# Fitting an antibody to a bacterial TfoX/Sxy protein

The starting design is an antibody Fv whose heavy and light chains sit across loops, strands and helices of a bacterial TfoX/Sxy family protein.

Target sequence: MTTSSFVEFILDQLDGLPDVVSKRMFGGHGLYAGGVFIGIFADGLLYLKTDTTTRQPYIEAGMGPFQFQEKTLKNYYQVPVDVLEDTDTLKSWAQQSIKVAQAG

Starting design: VH: QVQLVQSGAEVKKPGASVKVSCKAFGYTLTNDLIHWVRQAPGQGLEWVGWINIKVGNTRYAQKFQGRVTMTRDTSISTAYMELSRLRSDDTAVYYCARQNLGGPPFLNFYWGQGTMVTVSS VL: DIQMTQSPSSVSASVGDRVTIACQASQSISNRLNWYQQRPGKAPQLLIYKASNLQSGVPSRFSGSGSGTDFTLTINSLQPEDFATYYCQQHRLGVITFGGGTKLEIK

A model of the two together, with the target as the first chain:
Amino acid sequence: MTTSSFVEFILDQLDGLPDVVSKRMFGGHGLYAGGVFIGIFADGLLYLKTDTTTRQPYIEAGMGPFQFQEKTLKNYYQVPVDVLEDTDTLKSWAQQSIKVAQAG
Amino acid sequence: QVQLVQSGAEVKKPGASVKVSCKAFGYTLTNDLIHWVRQAPGQGLEWVGWINIKVGNTRYAQKFQGRVTMTRDTSISTAYMELSRLRSDDTAVYYCARQNLGGPPFLNFYWGQGTMVTVSS
Amino acid sequence: DIQMTQSPSSVSASVGDRVTIACQASQSISNRLNWYQQRPGKAPQLLIYKASNLQSGVPSRFSGSGSGTDFTLTINSLQPEDFATYYCQQHRLGVITFGGGTKLEIK
């Protein structure tokens, strides 16, 4: 699956959330919803913004933070494939990311 | 080809500990989970837990909480499972299995050959 | 936690037969189910992932079906190498549970 096809798949999965778009950025694409930055597309993977109150389910699923050029973005965790393929769960996790991004 | 090679068979007494290794050949472990699964003689498969190789965090099945420790050494592409306070019912073949998180298919597992651990008086 | 009930625990069949193995989850796991074959003294090998997708290199006589709680592995026209033990395995959000296994024996 190409990077463009993966991004489109995820945008389709998030249909029904307000103003969901992707925008090109350094090294990948950014995911925005309702005008706020909530995630990162990189290397065929999706990372969503988390905080200490929302992060545990990602960790329990075995996921880790986004790493770029040996730097770790500790607030962005990989979304497991089980969630990517479950529209309701993905929407729920994305809504949590919107709230996290709006609070900060 | 992906190949996981495990350390050799172990014979232990009750109360001891055992540490099994799982080394990857033909590729470097990066964005991967290494699962550990055991199988008592004549019995089914039982999940013990996983370690995320990149991050080092772990998750253990509740049955093994407090007795199992999983670690890794990324410089040699090796994962370890240590089981303490061994009992006779820990006698089993212990398998490691790799799950690649860095791309599809994310759900395929590549298994090691197994390590027999025998716990007897 | 999700329990996996696999049936039958054993089945006797002849070369050329069709065999069906069932696996039931205690709650919905969508399509998050794998099937494994294990020959004596060997590690399990993946046959089917996501309930119905055939792993590369697996003969087309193997097929999987189902979604939710009820899943089936079917083997058409059994070959001598198919006599082994078969396990279903659910995987949901980092937790793995295996079925009890089905031993397929030659009649």
């Amino acid at each position: 699956m190409t990077t463009s096809s993966f991004v489109e798949f995820i945008l389709d999965q998030l249909d029904g959330l307000p103003d969901v778009v992707s925008k090109r950025m350094f090294g990948g694409h950014g995911l925005y919803a309702g005008g706020v930055f909530i995630g990162i597309f990189a290397d065929g993977l999706l990372y969503l913004k988390t905080d200490t109150t929302t992060r545990q389910p990602y960790i329990e699923a075995g996921m880790g933070p986004f790493q770029f050029q040996e730097k770790t973005l500790k607030n962005y965790y990989q979304v497991p494939v089980d969630v990517l393929e479950d529209t309701d769960t993905l929407k729920s996790w994305a809504q949590q990311s919107i709230k996290v991004a709006q609070a900060g | 080809q992906v190949q996981l090679v495990q350390s050799g068979a172990e014979v232990k007494k009750p109360g001891a500990s055992v540490k099994v290794s799982c080394k990857a050949f033909g590729y470097t472990l990066t964005n991967d989970l290494i699962h550990w699964v055991r199988q008592a003689p004549g019995q089914g498969l039982e999940w013990v837990g996983w370690i995320n190789i990149k991050v080092g965090n772990t998750r253990y099945a509740q049955k093994f909480q407090g007795r199992v420790t999983m670690t890794r050494d990324t410089s040699i592409s090796t994962a370890y499972m240590e089981l303490s306070r061994l009992r006779s019912d820990d006698t089993a073949v212990y398998y490691c299995a790799r799950q690649n998180l860095g791309g599809p298919p994310f759900l395929n597992f590549y298994w090691g050959q197994g390590t027999m651990v025998t716990v007897s008086s | 936690d999700i329990q996996m009930t696999q049936s039958p625990s054993s089945v006797s069949a002849s070369v050329g037969d069709r065999v069906t193995i069932a696996c039931q989850a205690s709650q919905s796991i969508s399509n998050r189910l794998n099937w494994y074959q294990q020959r004596p003294g060997k590690a399990p090998q993946l046959l089917i992932y996501k309930a119905s997708n055939l792993q590369s290199g697996v003969p087309s006589r193997f097929s999987g079906s189902g979604s939710g709680t009820d899943f089936t592995l079917t083997i058409n026209s059994l070959q001598p190498e198919d006599f082994a033990t078969y396990y279903c395995q659910q995987h949901r959000l980092g937790v793995i549970t295996f079925g009890g296994g089905t031993k397929l024996e030659i009649k």

Numbering runs sequentially along each chain, and antibody residues are labeled heavy or light. All structures and effects on binding here are computed, reflecting a prediction model's view of the interface rather than measurements.

Heavy Leu33, Trp50 and Asn52 gather around target Gly62, while heavy Arg59 holds target Glu60. Heavy Asn31 and Leu101 hydrogen-bond to target Gln78. The light chain faces an acidic stretch that includes target Asp82 and Glu85.

## Target Val81 and its acidic neighbors

The first mutant combines heavy F106P and light L93R. Heavy Phe106 rests on target Leu45 and Val81, and the backbone of light Leu93 hydrogen-bonds to target Asp82. The pair ranks far worse than the start, with no reliable pose. Losing the aromatic packing may contribute, but either mutation could be responsible.

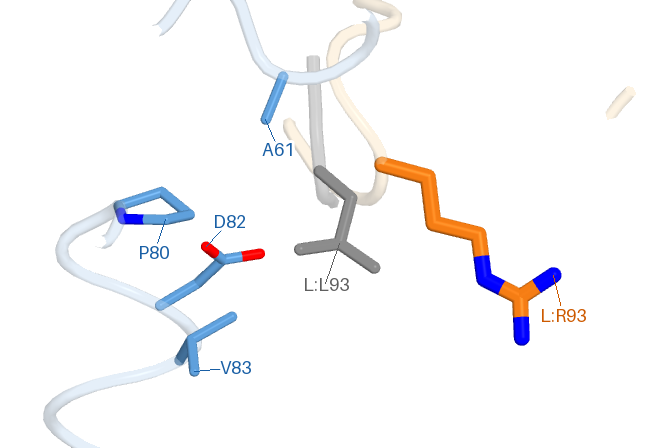
Light L93R near target Ala61 and Asp82, with the old side chain gray, the new one orange and target residues blue. Each close-up shows one of several predicted models, with close polar atoms joined by dashes; the discussion ignores those that don't recur across predictions.

Next, heavy L33R replaces a leucine lying against target Gly62, and heavy F106L removes the ring beside target Leu45 and Val81. Predicted binding is sharply reduced, and the placement is uncertain. A long, charged arginine may fit poorly against the target backbone.

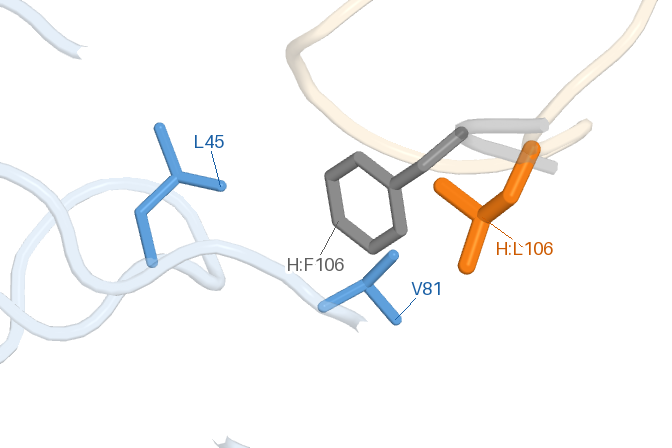
Heavy F106L laid onto the earlier pose, beside target Leu45 and Val81.

Heavy V55Y comes with light R32K. The valine grazes target Gly64 and Pro65, while the arginine forms salt bridges with target Asp82 and Glu85. This mutant ranks far worse even though lysine keeps the charge, and there is no dependable pose to explain why.

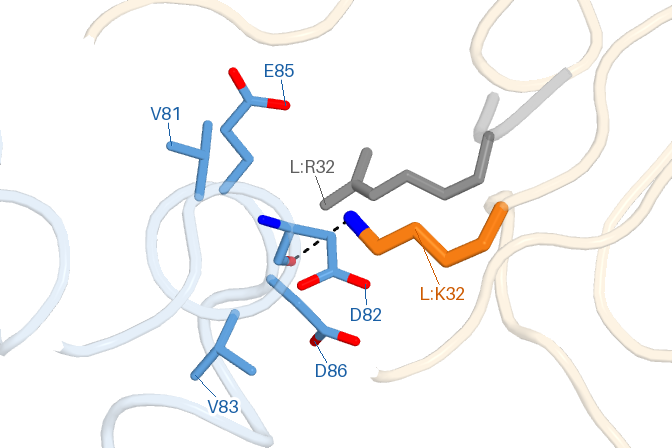
Light R32K among target Asp82, Glu85 and Asp86.

## Heavy CDR2 and the light-chain loops

Heavy K54S, N57Y and P105R are tried together. The lysine leans on target Gln67, the asparagine just reaches target Ile59, and the proline has no lasting contact. Predicted binding is improved, making this the best design so far.

Heavy Tyr57 now lies against target Ile59 and Tyr77 and hydrogen-bonds to the latter, using a ring and polar tip that plausibly suit this mixed surface. Heavy Ser54 hydrogen-bonds to target Gln67, and heavy Arg105 reaches target Met1. Elsewhere, heavy Val55 settles onto target Pro65 and heavy Phe106 leaves target Leu45. All three mutations carry forward, their contributions unresolved.

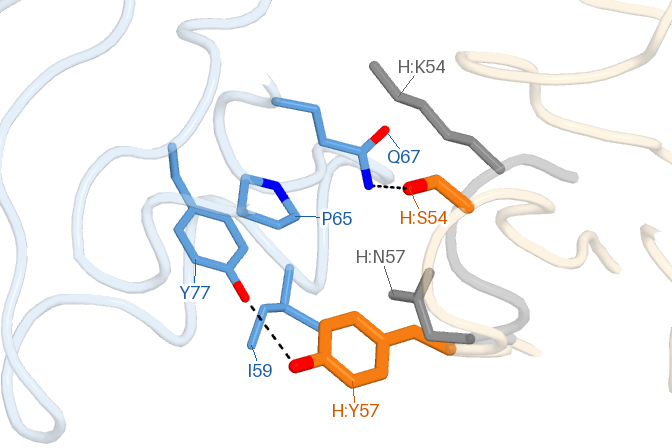
Heavy N57Y and K54S with target Ile59, Pro65, Gln67 and Tyr77.

Heavy Y57W and R105W replace the residues that now meet target Ile59, Tyr77 and Met1, while light G94K changes a glycine skimming target Glu60 and Ala61. The result ranks far worse and cannot be placed confidently. Each mutation adds bulk, so crowding is one possibility.

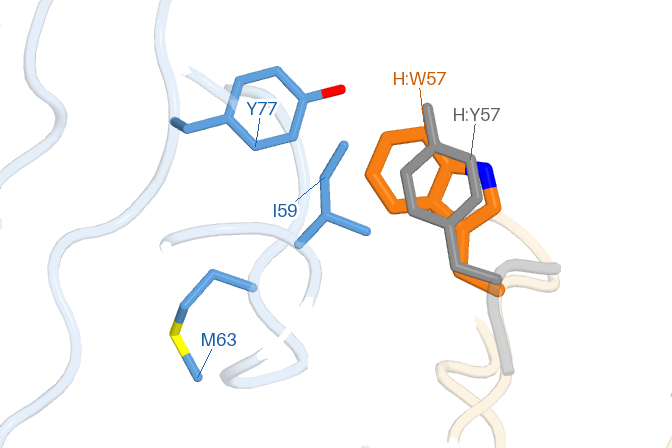
Heavy Y57W beside target Ile59, Met63 and Tyr77.

Another mutant carries heavy S54N with light R32H and L93K. The serine bonds to target Gln67, the arginine pairs with target Asp82, and the leucine contacts target Ala61 and Asp82. It ranks worse. Heavy Asn54 keeps its hydrogen bond and light His32 makes one to target Glu85, but the salt bridge to target Asp82 and the packing against target Ala61 disappear. Either loss could matter in this setting.

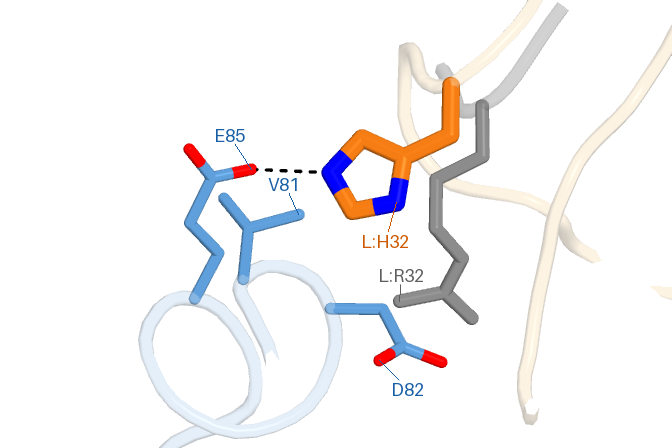
Light R32H with target Val81, Asp82 and Glu85.

Heavy W50L shrinks the side chain covering target Gly62, and light G94A adds a methyl group near target Glu60 and Ala61. Predicted binding falls steeply, leaving no trustworthy pose. Glycine exposes backbone that a flat ring can cover, so leucine may be a poor substitute, though the added methyl could also interfere.

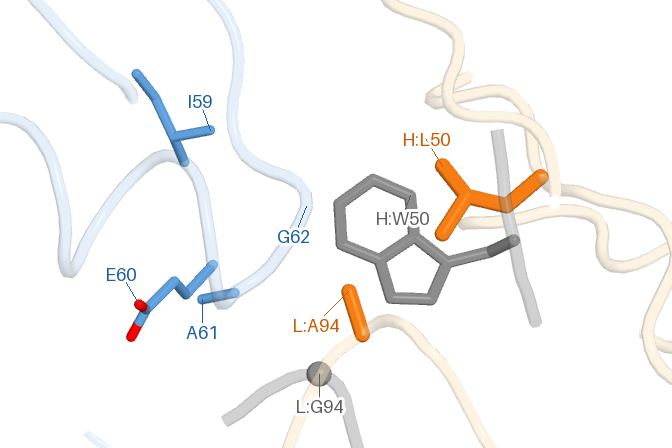
Light G94A and heavy W50L around target Glu60, Ala61 and Gly62.

Heavy V55W and L101V are joined by light L93N. The valine touches target Pro65, the heavy-chain leucine meets target Met63 and Gln78, and the light-chain leucine meets target Ala61 and Asp82. Predicted binding is reduced.

Yet heavy Trp55 spreads over target Gly64, Pro65, Gln67 and Thr72, heavy Trp50 and Tyr57 gain packing, and heavy Val101 keeps its partners. Light Asn93 loses the packing on target Ala61, a possible cost. More contact does not guarantee a better rank.

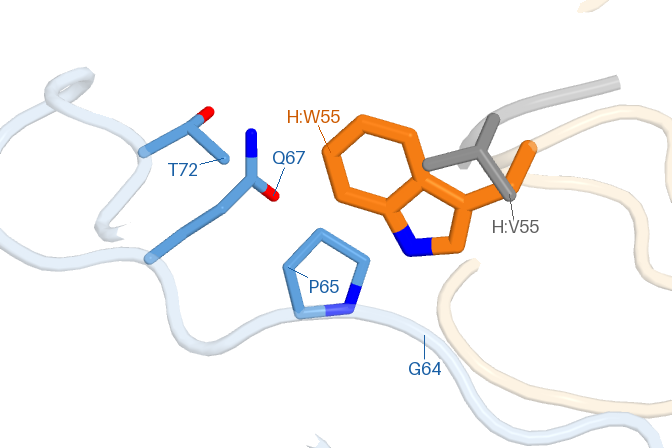
Heavy V55W with target Gly64, Pro65, Gln67 and Thr72.

Heavy S54G and Y57R, with light R32H, alter the partners of target Gln67, of target Ile59 and Tyr77, and of target Asp82, respectively. This combination ranks far worse and finds no convincing pose. Removing the tyrosine ring is one plausible cause.

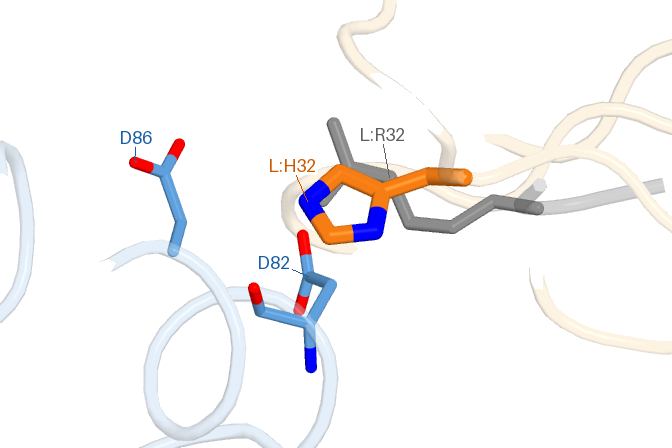
Light R32H near target Asp82 and Asp86.

Heavy N52M and R105K accompany light L93V. The asparagine hydrogen-bonds to the backbone of target Gly62, the arginine touches target Met1, and the leucine contacts target Ala61 and Asp82. Predicted binding is greatly reduced, with the pose unresolved. Methionine's side chain cannot donate a hydrogen bond as asparagine's can, which may be part of the reason.

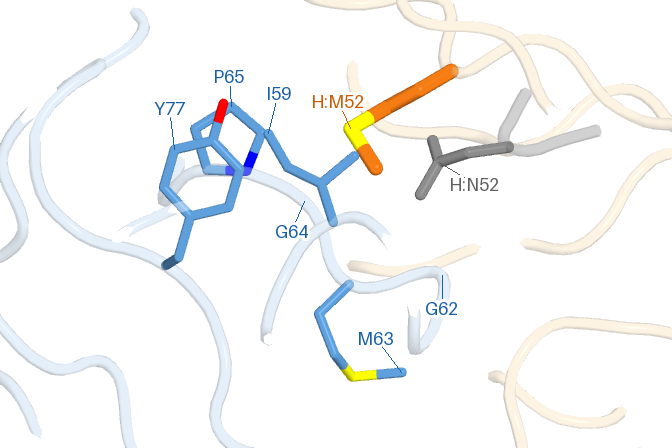
Heavy N52M beside the target loop from Gly62 to Pro65.

Heavy S54N returns with light K50H and R92Y. The serine bonds to target Gln67, the lysine forms a salt bridge with target Glu85, and the arginine brushes target Asp82. Predicted binding is essentially unchanged, and the mutations are not kept. Heavy Asn54 preserves the hydrogen bond, light His50 loses contact, and light Tyr92 rests on target Asp82, so gain and loss may cancel.

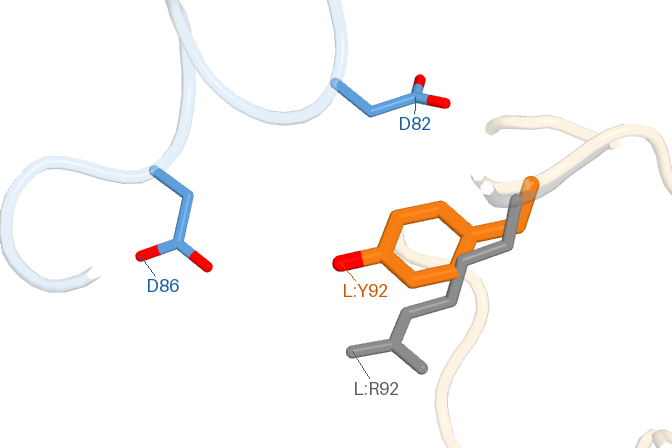
Light R92Y with target Asp82 and Asp86.

## Heavy CDR3 and its surroundings

Heavy S54K restores the original residue facing target Gln67, while heavy P104F and F106H change residues with no stable contact in the best design so far. The mutant ranks better, and all three mutations carry forward.

Heavy Phe104 reaches target Met1 and Phe6, nonpolar partners well suited to an aromatic ring. Heavy Lys54 trades the serine's hydrogen bond for packing, and heavy His106 stays out of contact. The new hydrophobic patch is a likely contributor, though it is not tested alone.

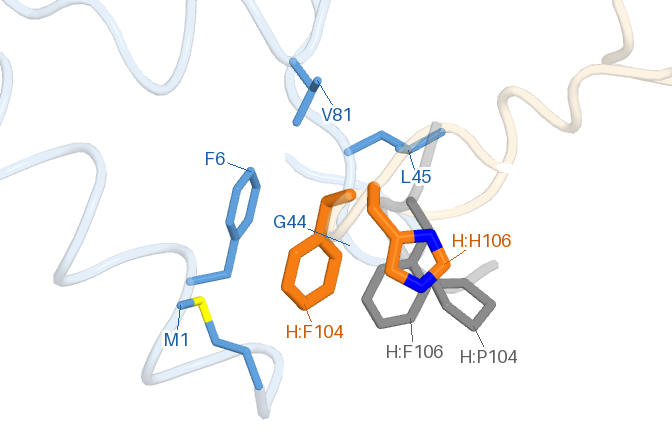
Heavy P104F and F106H near target Met1, Phe6, Leu45 and Val81, with the old binder laid onto the new pose.

Heavy V55L and L101F come with light K50I. The valine sits on target Pro65, the leucine engages target Met63 and Gln78, and the lysine pairs with target Glu85. Predicted binding drops sharply.

Heavy Phe101 still packs but lacks the backbone hydrogen bond to target Gln78. Heavy Leu55 makes only glancing contact, and light Ile50 makes no steady one. Heavy Lys54 also leaves target Gln67, and heavy Tyr57 loses its bond to target Tyr77, suggesting a broadly disturbed fit.

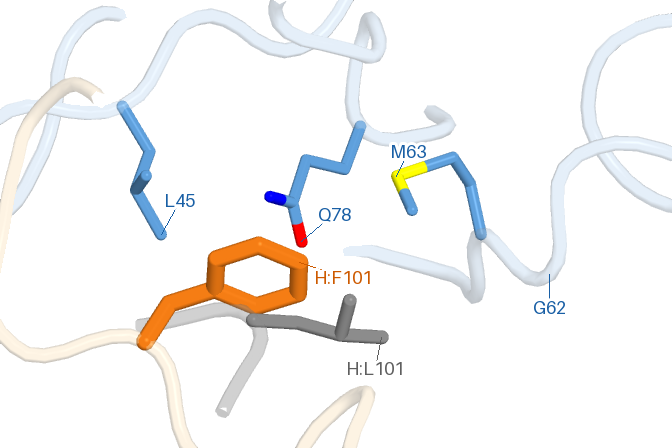
Heavy L101F among target Leu45, Gly62, Met63 and Gln78.

Heavy Y57K replaces the ring against target Ile59 and Tyr77, and heavy R105V replaces an arginine currently without a steady partner. The pair ranks worse. Heavy Lys57 retains target Ile59 but loses target Tyr77, probably a cost of giving up tyrosine. Heavy Val105 has no lasting contact, and heavy Leu107 slips off target Val81.

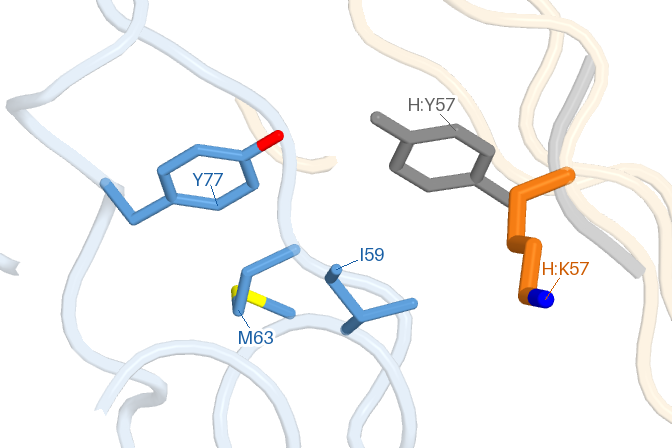
Heavy Y57K with target Ile59, Met63 and Tyr77.

Heavy L101S shortens the residue meeting target Met63 and Gln78, while heavy G103Y enlarges one that skims target Leu45. Predicted binding is reduced. Heavy Tyr103 reaches target Met1, Phe6 and Phe9, but heavy Ser101 loses the leucine's packing and backbone bond, and heavy CDR2 contacts shift. The new packing apparently cannot make up for those losses.

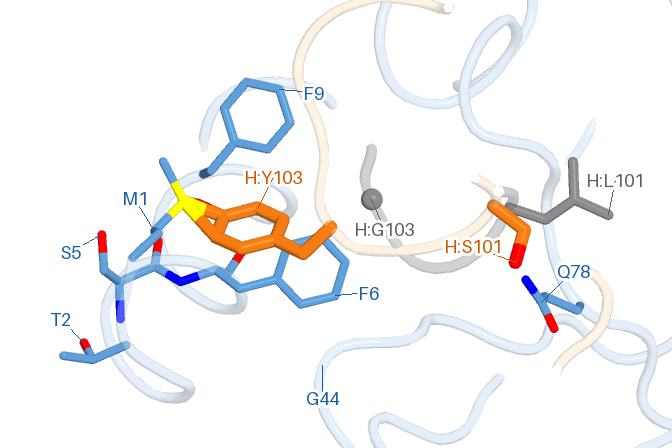
Heavy G103Y and L101S near target Met1, Phe6, Phe9 and Gln78, with the old binder laid onto the new pose.

## The acidic edge and the loops behind it

Light R32S is paired with light I96L. The arginine bonds to the backbone of target Val81 and Asp82 and forms salt bridges with target Asp82 and Glu85, while the isoleucine has no regular target contact. This mutant ranks better and becomes the best design so far.

Light Ser32 hydrogen-bonds to target Asp82, and heavy Phe104 gains target Phe9. The salt bridges are evidently dispensable here, perhaps because the changes let neighboring loops settle differently.

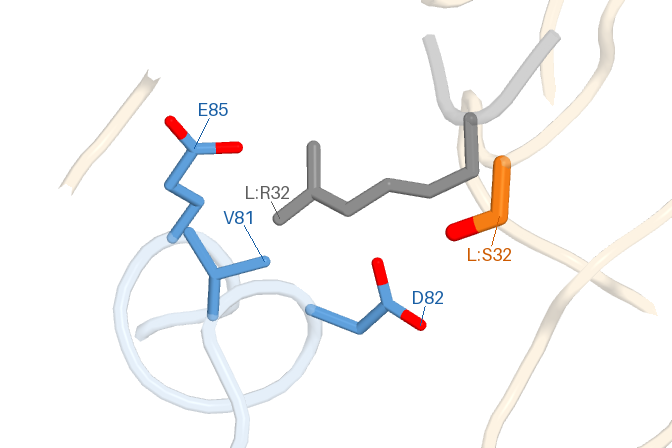
Light R32S beside target Val81, Asp82 and Glu85.

Heavy L107P and light V95A both change residues that now lack steady target contact. Predicted binding is improved, and both are kept. Neither new residue engages the target, but heavy Arg105 gains target Glu85, heavy Tyr57 leaves target Ile59, and light Leu93 loses its bond to target Asp82. These contacts do not clearly explain the gain, although proline may favor a useful loop shape.

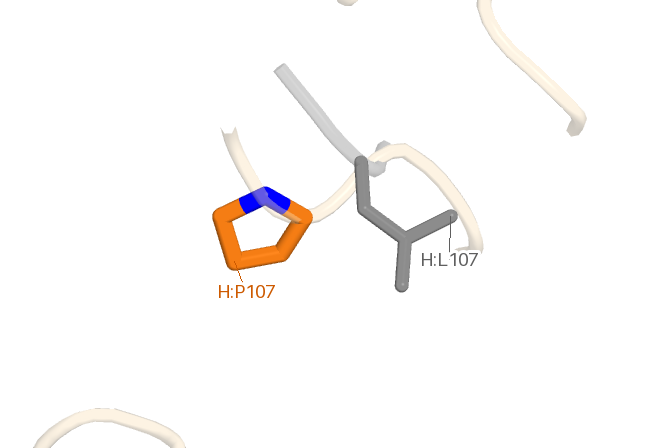
Heavy L107P, with no target residue close enough to be drawn.

## What this target wants

That mutant is the overall best, ranking far better than the start with a confidently predicted interface. It carries heavy N57Y, P104F, P105R, F106H and L107P, plus light R32S, V95A and I96L.

Final design: VH: QVQLVQSGAEVKKPGASVKVSCKAFGYTLTNDLIHWVRQAPGQGLEWVGWINIKVGYTRYAQKFQGRVTMTRDTSISTAYMELSRLRSDDTAVYYCARQNLGGFRHPNFYWGQGTMVTVSS VL: DIQMTQSPSSVSASVGDRVTIACQASQSISNSLNWYQQRPGKAPQLLIYKASNLQSGVPSRFSGSGSGTDFTLTINSLQPEDFATYYCQQHRLGALTFGGGTKLEIK

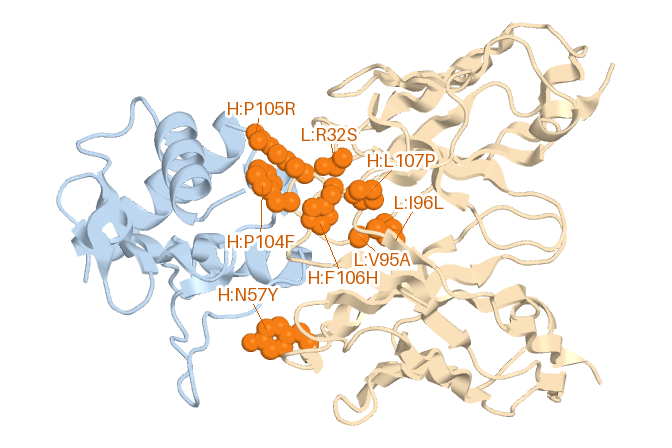
The final complex, with the target pale blue, the antibody pale orange and side chains that differ from the start as orange spheres.

Because every mutant combines mutations, preferences at single positions are inferences. At the center, the predictions favor nonpolar cover for target Gly62 from heavy Leu33 and Trp50, with heavy Asn52 and Arg59 hydrogen-bonding to the target backbone. Heavy Leu101 supplies a medium-sized nonpolar side chain for target Met63 and joins heavy Asn31 in bonding to target Gln78. Light Leu93 covers target Ala61.

Farther out, they favor aromatic rings: heavy Tyr57 bonding to target Tyr77, and heavy Phe104 in the hydrophobic patch of target Met1, Phe6, Phe9, Val81 and Leu84. The acidic edge takes polar and positive partners, with light Ser32 at target Asp82, heavy Arg105 and light Lys50 at target Glu85, and light Arg92 at target Asp86 and Thr89.

The predictions argue against disturbing the cluster around target Gly62, replacing heavy Tyr57, heavy Leu101 or light Leu93, or enlarging light Gly94. They favor adding contacts at the rim while keeping the center intact.